# Editing an antibody against a Bacillaceae RNA-binding protein

Target sequence: MHQLKTVEPYFAAVVRGDKTFEVRKFDRDYQIGDFLDLVHYNPETNQLGKRVTRRITYMLTDQPYVPEGYVILGMVDDVIAIPF

Starting antibody Fv, with heavy (H:) and light (L:) chains each numbered sequentially: VH: EVQLVESGAEVKKPGASVKVSCKASGYTFTNPEMHWVRQAPGQRLEWMGWIEINSGRTKYSQKFQDRVTITRDTSASTAYMELSSLRSEDTAIYYCARKDYDDVPVESGLPSRSEWYWGQGTLVTVSS VL: QSALTQPASVSGSPGQSITISCTGTSSNIGRLNDVSWFQQHPGKAPKLMLYDVSVRASGVSSRFSGSKSGNTASLTISGLQAEDEADYYCSSFTLSSKYVFGGGTKLTVL

Co-folded model of the target and the binder:
Amino acid sequence: MHQLKTVEPYFAAVVRGDKTFEVRKFDRDYQIGDFLDLVHYNPETNQLGKRVTRRITYMLTDQPYVPEGYVILGMVDDVIAIPF
Amino acid sequence: EVQLVESGAEVKKPGASVKVSCKASGYTFTNPEMHWVRQAPGQRLEWMGWIEINSGRTKYSQKFQDRVTITRDTSASTAYMELSSLRSEDTAIYYCARKDYDDVPVESGLPSRSEWYWGQGTLVTVSS
Amino acid sequence: QSALTQPASVSGSPGQSITISCTGTSSNIGRLNDVSWFQQHPGKAPKLMLYDVSVRASGVSSRFSGSKSGNTASLTISGLQAEDEADYYCSSFTLSSKYVFGGGTKLTVL
């Protein structure tokens, strides 16, 4: 489980199901099948809020499509992402 | 603000095992990695492995993977490193080091932080 | 099995600038931006100076700066002071999610 701060407008887009990926620094052991705990963060108040869980289904690191030092994590809601 | 307190010095005989503890205080929200790094007298820092505190997932240096076990007790805010089949060349200071994450989505443009904190080290002496 | 190469020693006079190199491979420094620099005074634990190649840790003087080009990261210390005399280590996250450290560089301030 990776705990990640998520700010508006991106948090709302994730909750709606519109945003199905995260762009993050590649500085930890992300694995396909790992869970993301996406936590609402308000930078004006420094407060944490609601959380949603997503599961990593894809990792994209290929240059030049992903900048050096970053990873794009494709993710699903577990209810929606029923694997074979 | 994060403080790491390691267990006291150990003296061991060849063939024994040692278990060093590292207690963290001043927690941040994140899911940190706890690393173990050793330094023999007059030698360089040598990475042994890490544990991700929340999941218990580990990664080990190939050099140590057959002899090292890293564990944690989240209720005690403590990580452990156990090294087995000790030899005299295992005489070293064993550091715990914690890597904390505090990052936001890259597209937000807000700053992220990824800092390291070190314990004071535990001297393990292996002699016959 | 050394993964990152640093010079064994560097020296400089007070007020000068010096640079310490840290060379890895395309599986660590070349592909990723998770390079840290640690300062270690004799008998003390290491202290974080820089992370993410170039970001200064809290409380670290602006005299310390970092960069990378290709597989080589660099630590630059400007305005050398006597307290800068220490051992300096680089480290990098790797594509296998392991970490590698450099062999360390002894900085002498003359």

All structures here are computer models, and the effects on binding are predicted from them rather than measured.

## CDR-H3 and the light-chain loops

What happens when the starting sequence receives H:P105D, H:S108A and L:F93L?

Prediction: Binding is essentially unchanged in the model, so the start remains the parent sequence. H:D105 hydrogen-bonds to the backbone of target K5 and V7 (target residues carry no prefix) and forms a salt bridge with R24, but sits near the like-charged E22. L:L93 loses the phenylalanine's packing against F26 and R28, while H:108 stays marginal. Gains and losses may cancel.

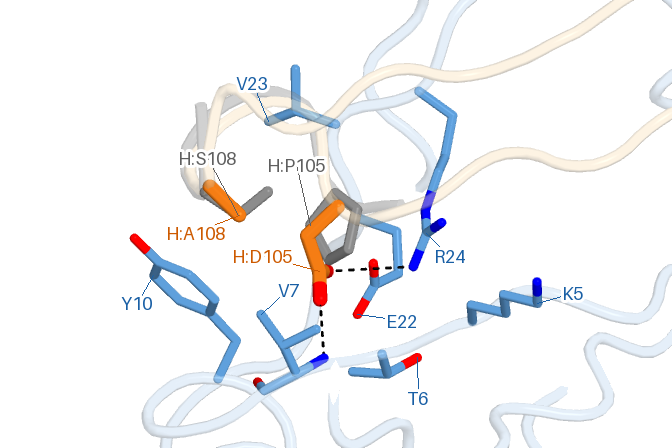
H:P105D and H:S108A near target K5, V7, E22 and R24, with old side chains gray, new ones orange and target residues blue. Each close-up shows one of several predicted models, with close polar atoms joined by dashes; the text follows the consensus of the predictions, so the two can differ.

How does a candidate with H:D103G, L:D52I and L:L95H fare?

Prediction: Predicted binding is much weaker, and the parent sequence stays. The edits remove H:D103's salt bridges to R24 and R28, L:D52's to K25, and the leucine resting on F26. The new complex cannot be modelled reliably, so the cause is uncertain.

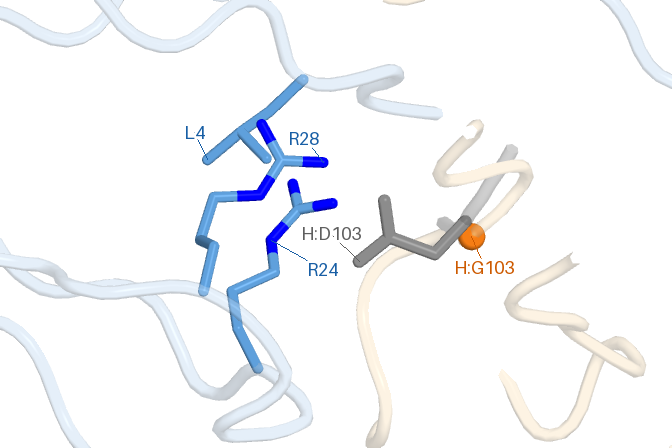
H:D103G with target L4, R24 and R28.

What about H:D103S, H:V106K and L:F93M?

Prediction: Predicted binding is improved, and this becomes the parent sequence. H:S103 trades two salt bridges for hydrogen bonds to R24 and the K5 backbone, suggesting that a charge is unnecessary here. H:K106 keeps its backbone bond to V23 and packs against P67 in place of R24. Flexible L:M93 preserves contact with F26, D27 and R28. The credit cannot be divided among the three.

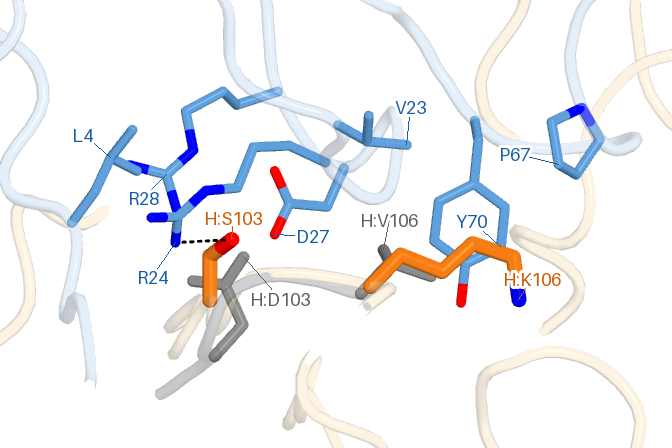
H:D103S and H:V106K among target V23, R24, P67 and Y70.

What do H:E107I and H:S108Y do in CDR-H3?

Prediction: Predicted affinity is far lower, and neither edit is kept. H:I107 still contacts Y10 but cannot replace glutamate's salt bridge to K19. The larger H:Y108 packs against V7, while H:S103 loses bonds to K5 and R24, hinting that the loop shifts.

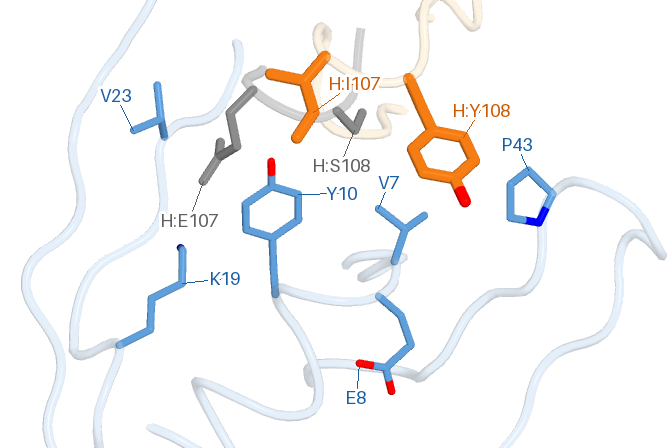
H:E107I and H:S108Y near target V7, Y10 and K19.

How does the interface respond to H:L110R and L:R31E?

Prediction: Predicted binding is sharply reduced, leaving the parent sequence in place. H:R110 contacts P43 just as leucine does. In CDR-L1, however, the charge reversal removes a salt bridge to D62 and a backbone bond to G69. Glutamate is plausibly a poor match for a patch containing D62 and E68.

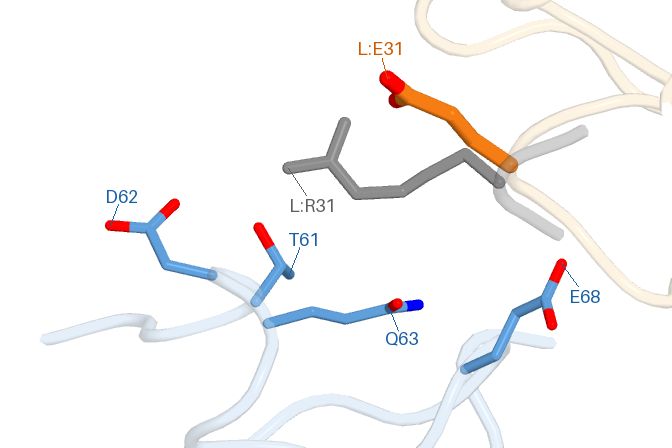
L:R31E beside target T61, D62, Q63 and E68.

## The heavy-chain loops and their neighbours

What follows from H:N54D and H:P105N?

Prediction: Predicted binding is stronger, and both edits join the parent sequence. Unlike proline, H:N105 has a backbone NH to donate, and it hydrogen-bonds to the backbone of K5 and V7. The earlier aspartate does likewise, but asparagine brings no negative charge toward E22. H:D54 only grazes M1, and H:K59 gains a salt bridge to D29. Position 105 looks the likelier contributor, though it is not tested alone.

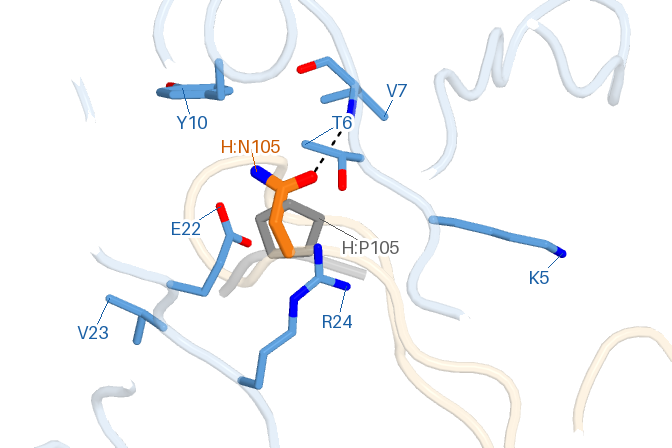
H:P105N near target K5, T6, V7 and E22.

Do H:E33T, L:D34N and L:L95G make a difference?

Prediction: Predicted affinity is about the same, so the parent sequence stands. H:33 has little contact to lose. L:N34 gains a hydrogen bond to the F26 backbone, while L:G95 and L:L32 no longer pack against that residue, possibly an even trade.

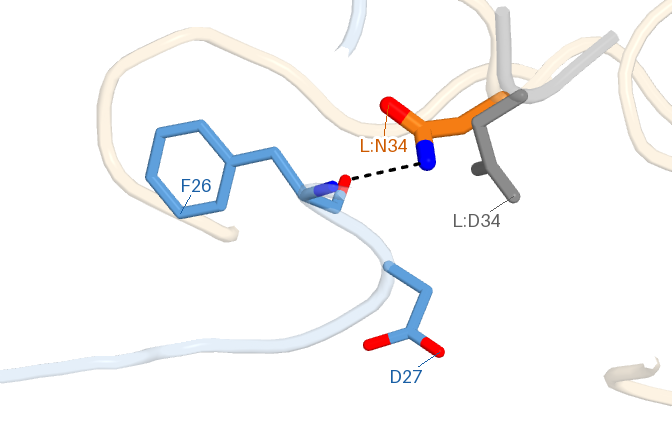
L:D34N beside target F26 and D27.

What is the effect of H:K99R with L:Y99L?

Prediction: Predicted binding falls steeply, and the candidate is dropped. H:K99 hydrogen-bonds to the D27 backbone, whereas arginine, despite its matching charge, hardly reaches that residue. L:Y99 only brushes D27, and leucine makes no stable contact. The tyrosine might support the neighbouring loops, but the contacts do not establish this.

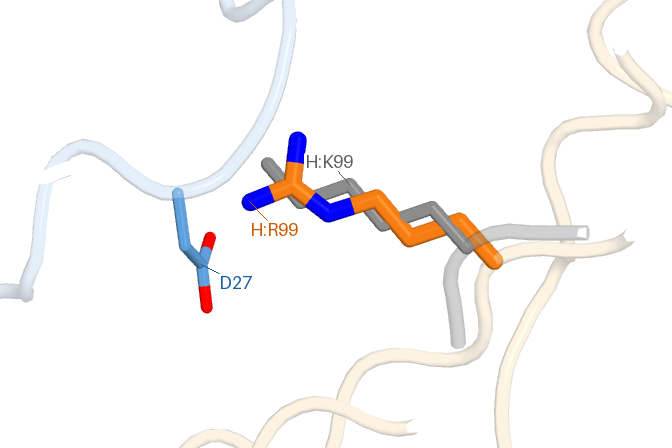
H:K99R with target D27.

Where do H:W50D, H:N105R and H:E107P lead?

Prediction: They give much lower predicted affinity and are discarded. H:D50 loses tryptophan's packing against D29. H:R105 contacts Y10 instead of bonding to K5 and V7, and H:P107 cannot pair with K19. Backbone bonds from H:S103 and H:K106 vanish too, suggesting that CDR-H3 no longer lies properly against the target's strands.

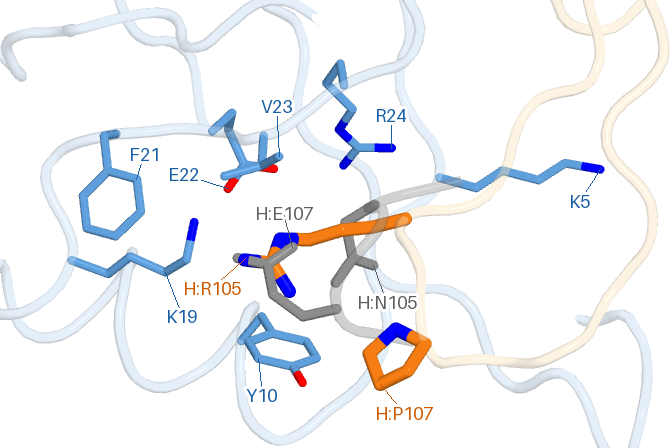
H:N105R and H:E107P near target K5, Y10, K19 and V23.

How do H:E107N and L:Y99V compare with the parent sequence?

Prediction: Predicted binding is far weaker, so neither carries forward. H:N107 is polar but uncharged, and holds neither K19 nor Y10. L:V99 loses tyrosine's faint contact with D27. Both positions have featured in earlier large losses, and either could be responsible.

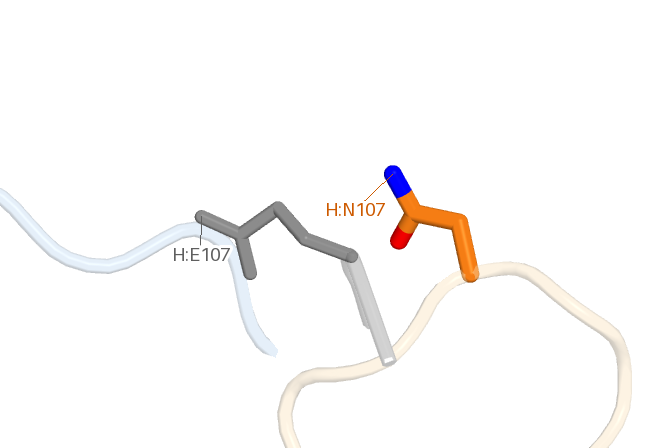
H:E107N, with the old binder overlaid on the new pose and no target residue near enough to draw.

## CDR-H1 and CDR-H2

What comes of three serines, H:F29S, H:E33S and H:D54S?

Prediction: Predicted affinity is higher, making this the parent sequence. H:S29 gives up phenylalanine's packing against Q3, K5, V39 and L48. H:S33 makes no lasting contact, and H:S54 still just skims M1. The contacts do not explain the gain, but they suggest that this hydrophobic packing is dispensable.

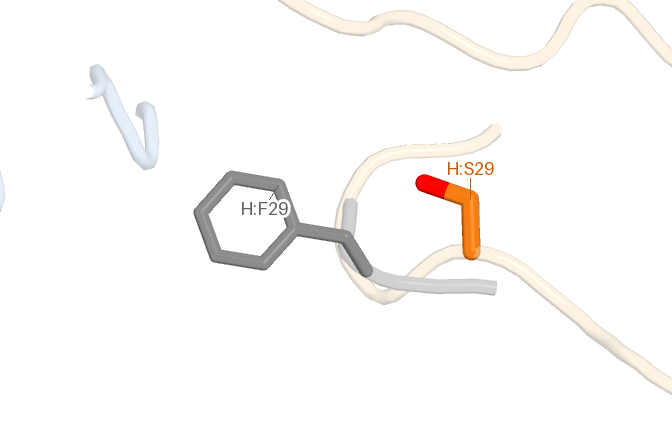
H:F29S, with the old binder overlaid on the new pose and no target residue near enough to draw.

## CDR-H3 and nearby loops

What results from H:Y101F and L:S97Q?

Prediction: Predicted binding is greatly reduced, and the parent sequence is retained. H:F101 packs against D27 and R28 as tyrosine does. L:Q97 still touches D29 but lacks serine's hydrogen bond, and H:R57 and H:K99 lose their bonds to the D29 and D27 backbone. This target loop may need a precise fit that the longer glutamine disturbs.

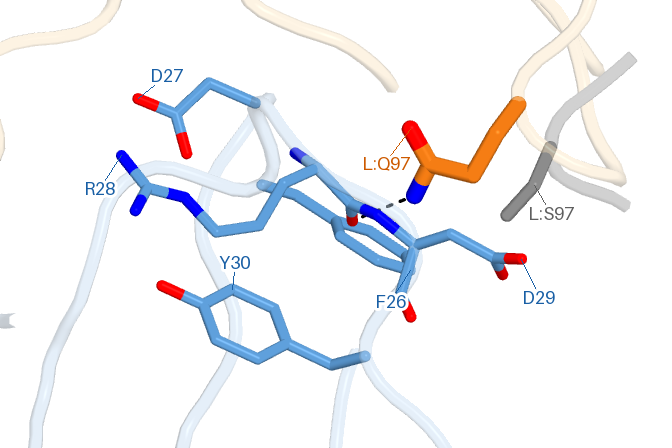
L:S97Q beside target F26, D27, R28 and D29.

What if the edits are H:T30Y, H:Y101V and H:S103R?

Prediction: Modelled binding is much weaker, and all three are set aside. H:Y30 adds packing against K5 and L48, while the smaller H:V101 loses R28. H:R103 forms a salt bridge with D27, but abandons serine's bonds to K5 and R24 and approaches the positive K25. Position 103 may suit a short side chain able to bond with R24.

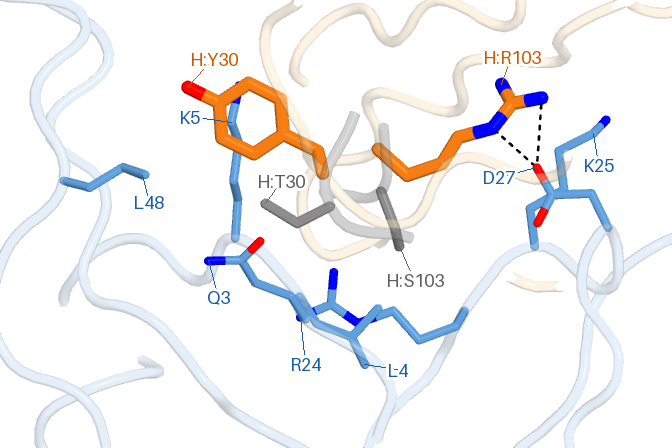
H:S103R and H:T30Y among target K5, R24, K25, D27 and L48.

How does the pair H:E107L and L:S97I perform?

Prediction: Predicted affinity drops markedly, so the parent sequence holds. H:L107 packs against Y10 and bonds to it through its backbone, but the K19 salt bridge is gone. L:I97 packs against F26 and D29 without hydrogen-bonding to D29. Nonpolar contact apparently fails to replace these polar links, though the two effects cannot be separated.

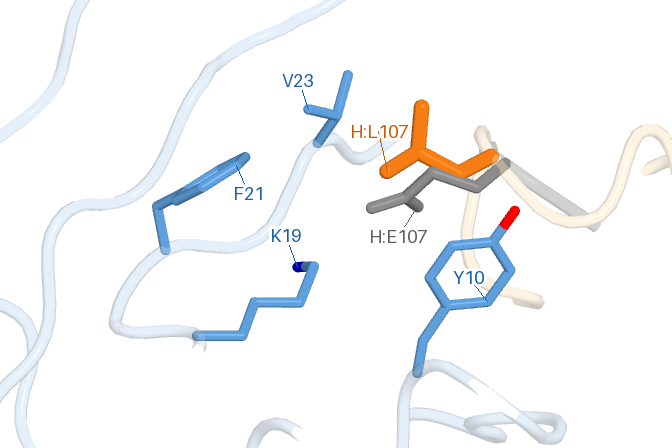
H:E107L near target Y10, K19, F21 and V23.

## CDR-L1 and CDR-L2

What do L:R31V, L:N33Y and L:D52N change?

Prediction: Predicted binding is weaker, and the edits are not kept. L:R31 hydrogen-bonds to the backbone of T61, G69 and Y70, and L:N33 links to K25 and E68. Their replacements only brush E68 and G69. Neutral L:N52 gives up the K25 salt bridge, so the light chain probably loses several polar anchors at once.

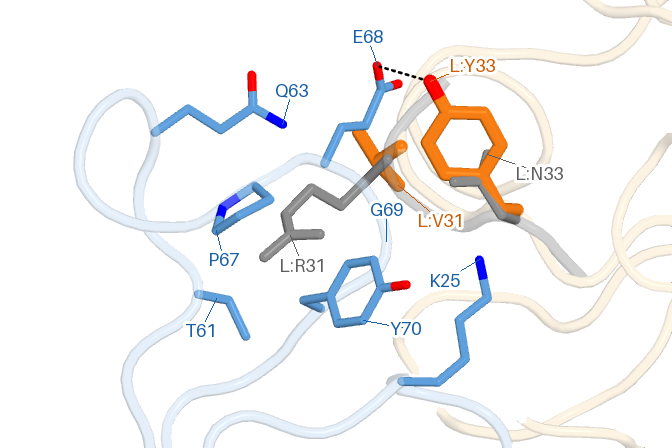
L:R31V and L:N33Y near target K25, T61, E68, G69 and Y70.

## The whole interface

The best design carries H:F29S, H:E33S, H:N54S, H:D103S, H:P105N, H:V106K and L:F93M. Its modelled interface is confident, and its predicted binding is far stronger than the start's.

Best sequence: VH: EVQLVESGAEVKKPGASVKVSCKASGYTSTNPSMHWVRQAPGQRLEWMGWIEISSGRTKYSQKFQDRVTITRDTSASTAYMELSSLRSEDTAIYYCARKDYDSVNKESGLPSRSEWYWGQGTLVTVSS VL: QSALTQPASVSGSPGQSITISCTGTSSNIGRLNDVSWFQQHPGKAPKLMLYDVSVRASGVSSRFSGSKSGNTASLTISGLQAEDEADYYCSSMTLSSKYVFGGGTKLTVL

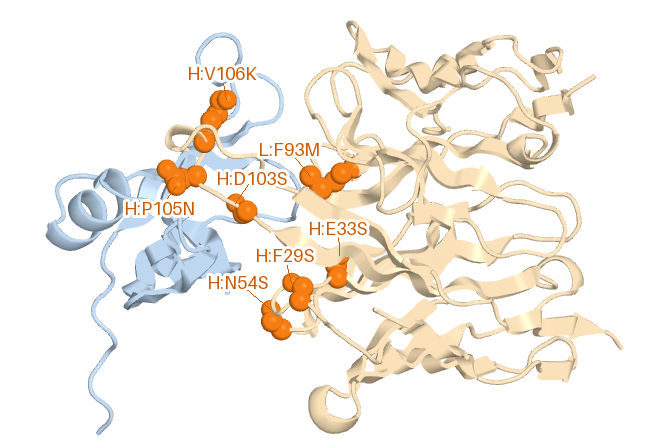
The final complex, with the target pale blue, the binder pale orange and side chains that differ from the start as orange spheres.

Because the edits come in groups, preferences at single positions are inferences. The predictions favor a CDR-H3 that hydrogen-bonds to the target's backbone at K5, V7 and V23, with small polar H:S103, neutral polar H:N105 and long H:K106. They also favor glutamate at H:107, opposite K19: every candidate replacing it has much weaker predicted binding.

Around F26 to D29, the models favor aromatic H:W50 and H:Y101, positive H:R57, H:K59 and H:K99, flexible L:M93 and a small hydroxyl at L:S97. The light chain further contributes arginine at L:31, asparagine at L:33 and an acid at L:52 facing K25. Serines suffice at H:29, H:33 and H:54.

The predictions argue against arginine at H:103 or H:105, glycine at H:103, larger residues at L:97, shrinking L:Y99, and exchanging the polar anchors for hydrophobic side chains.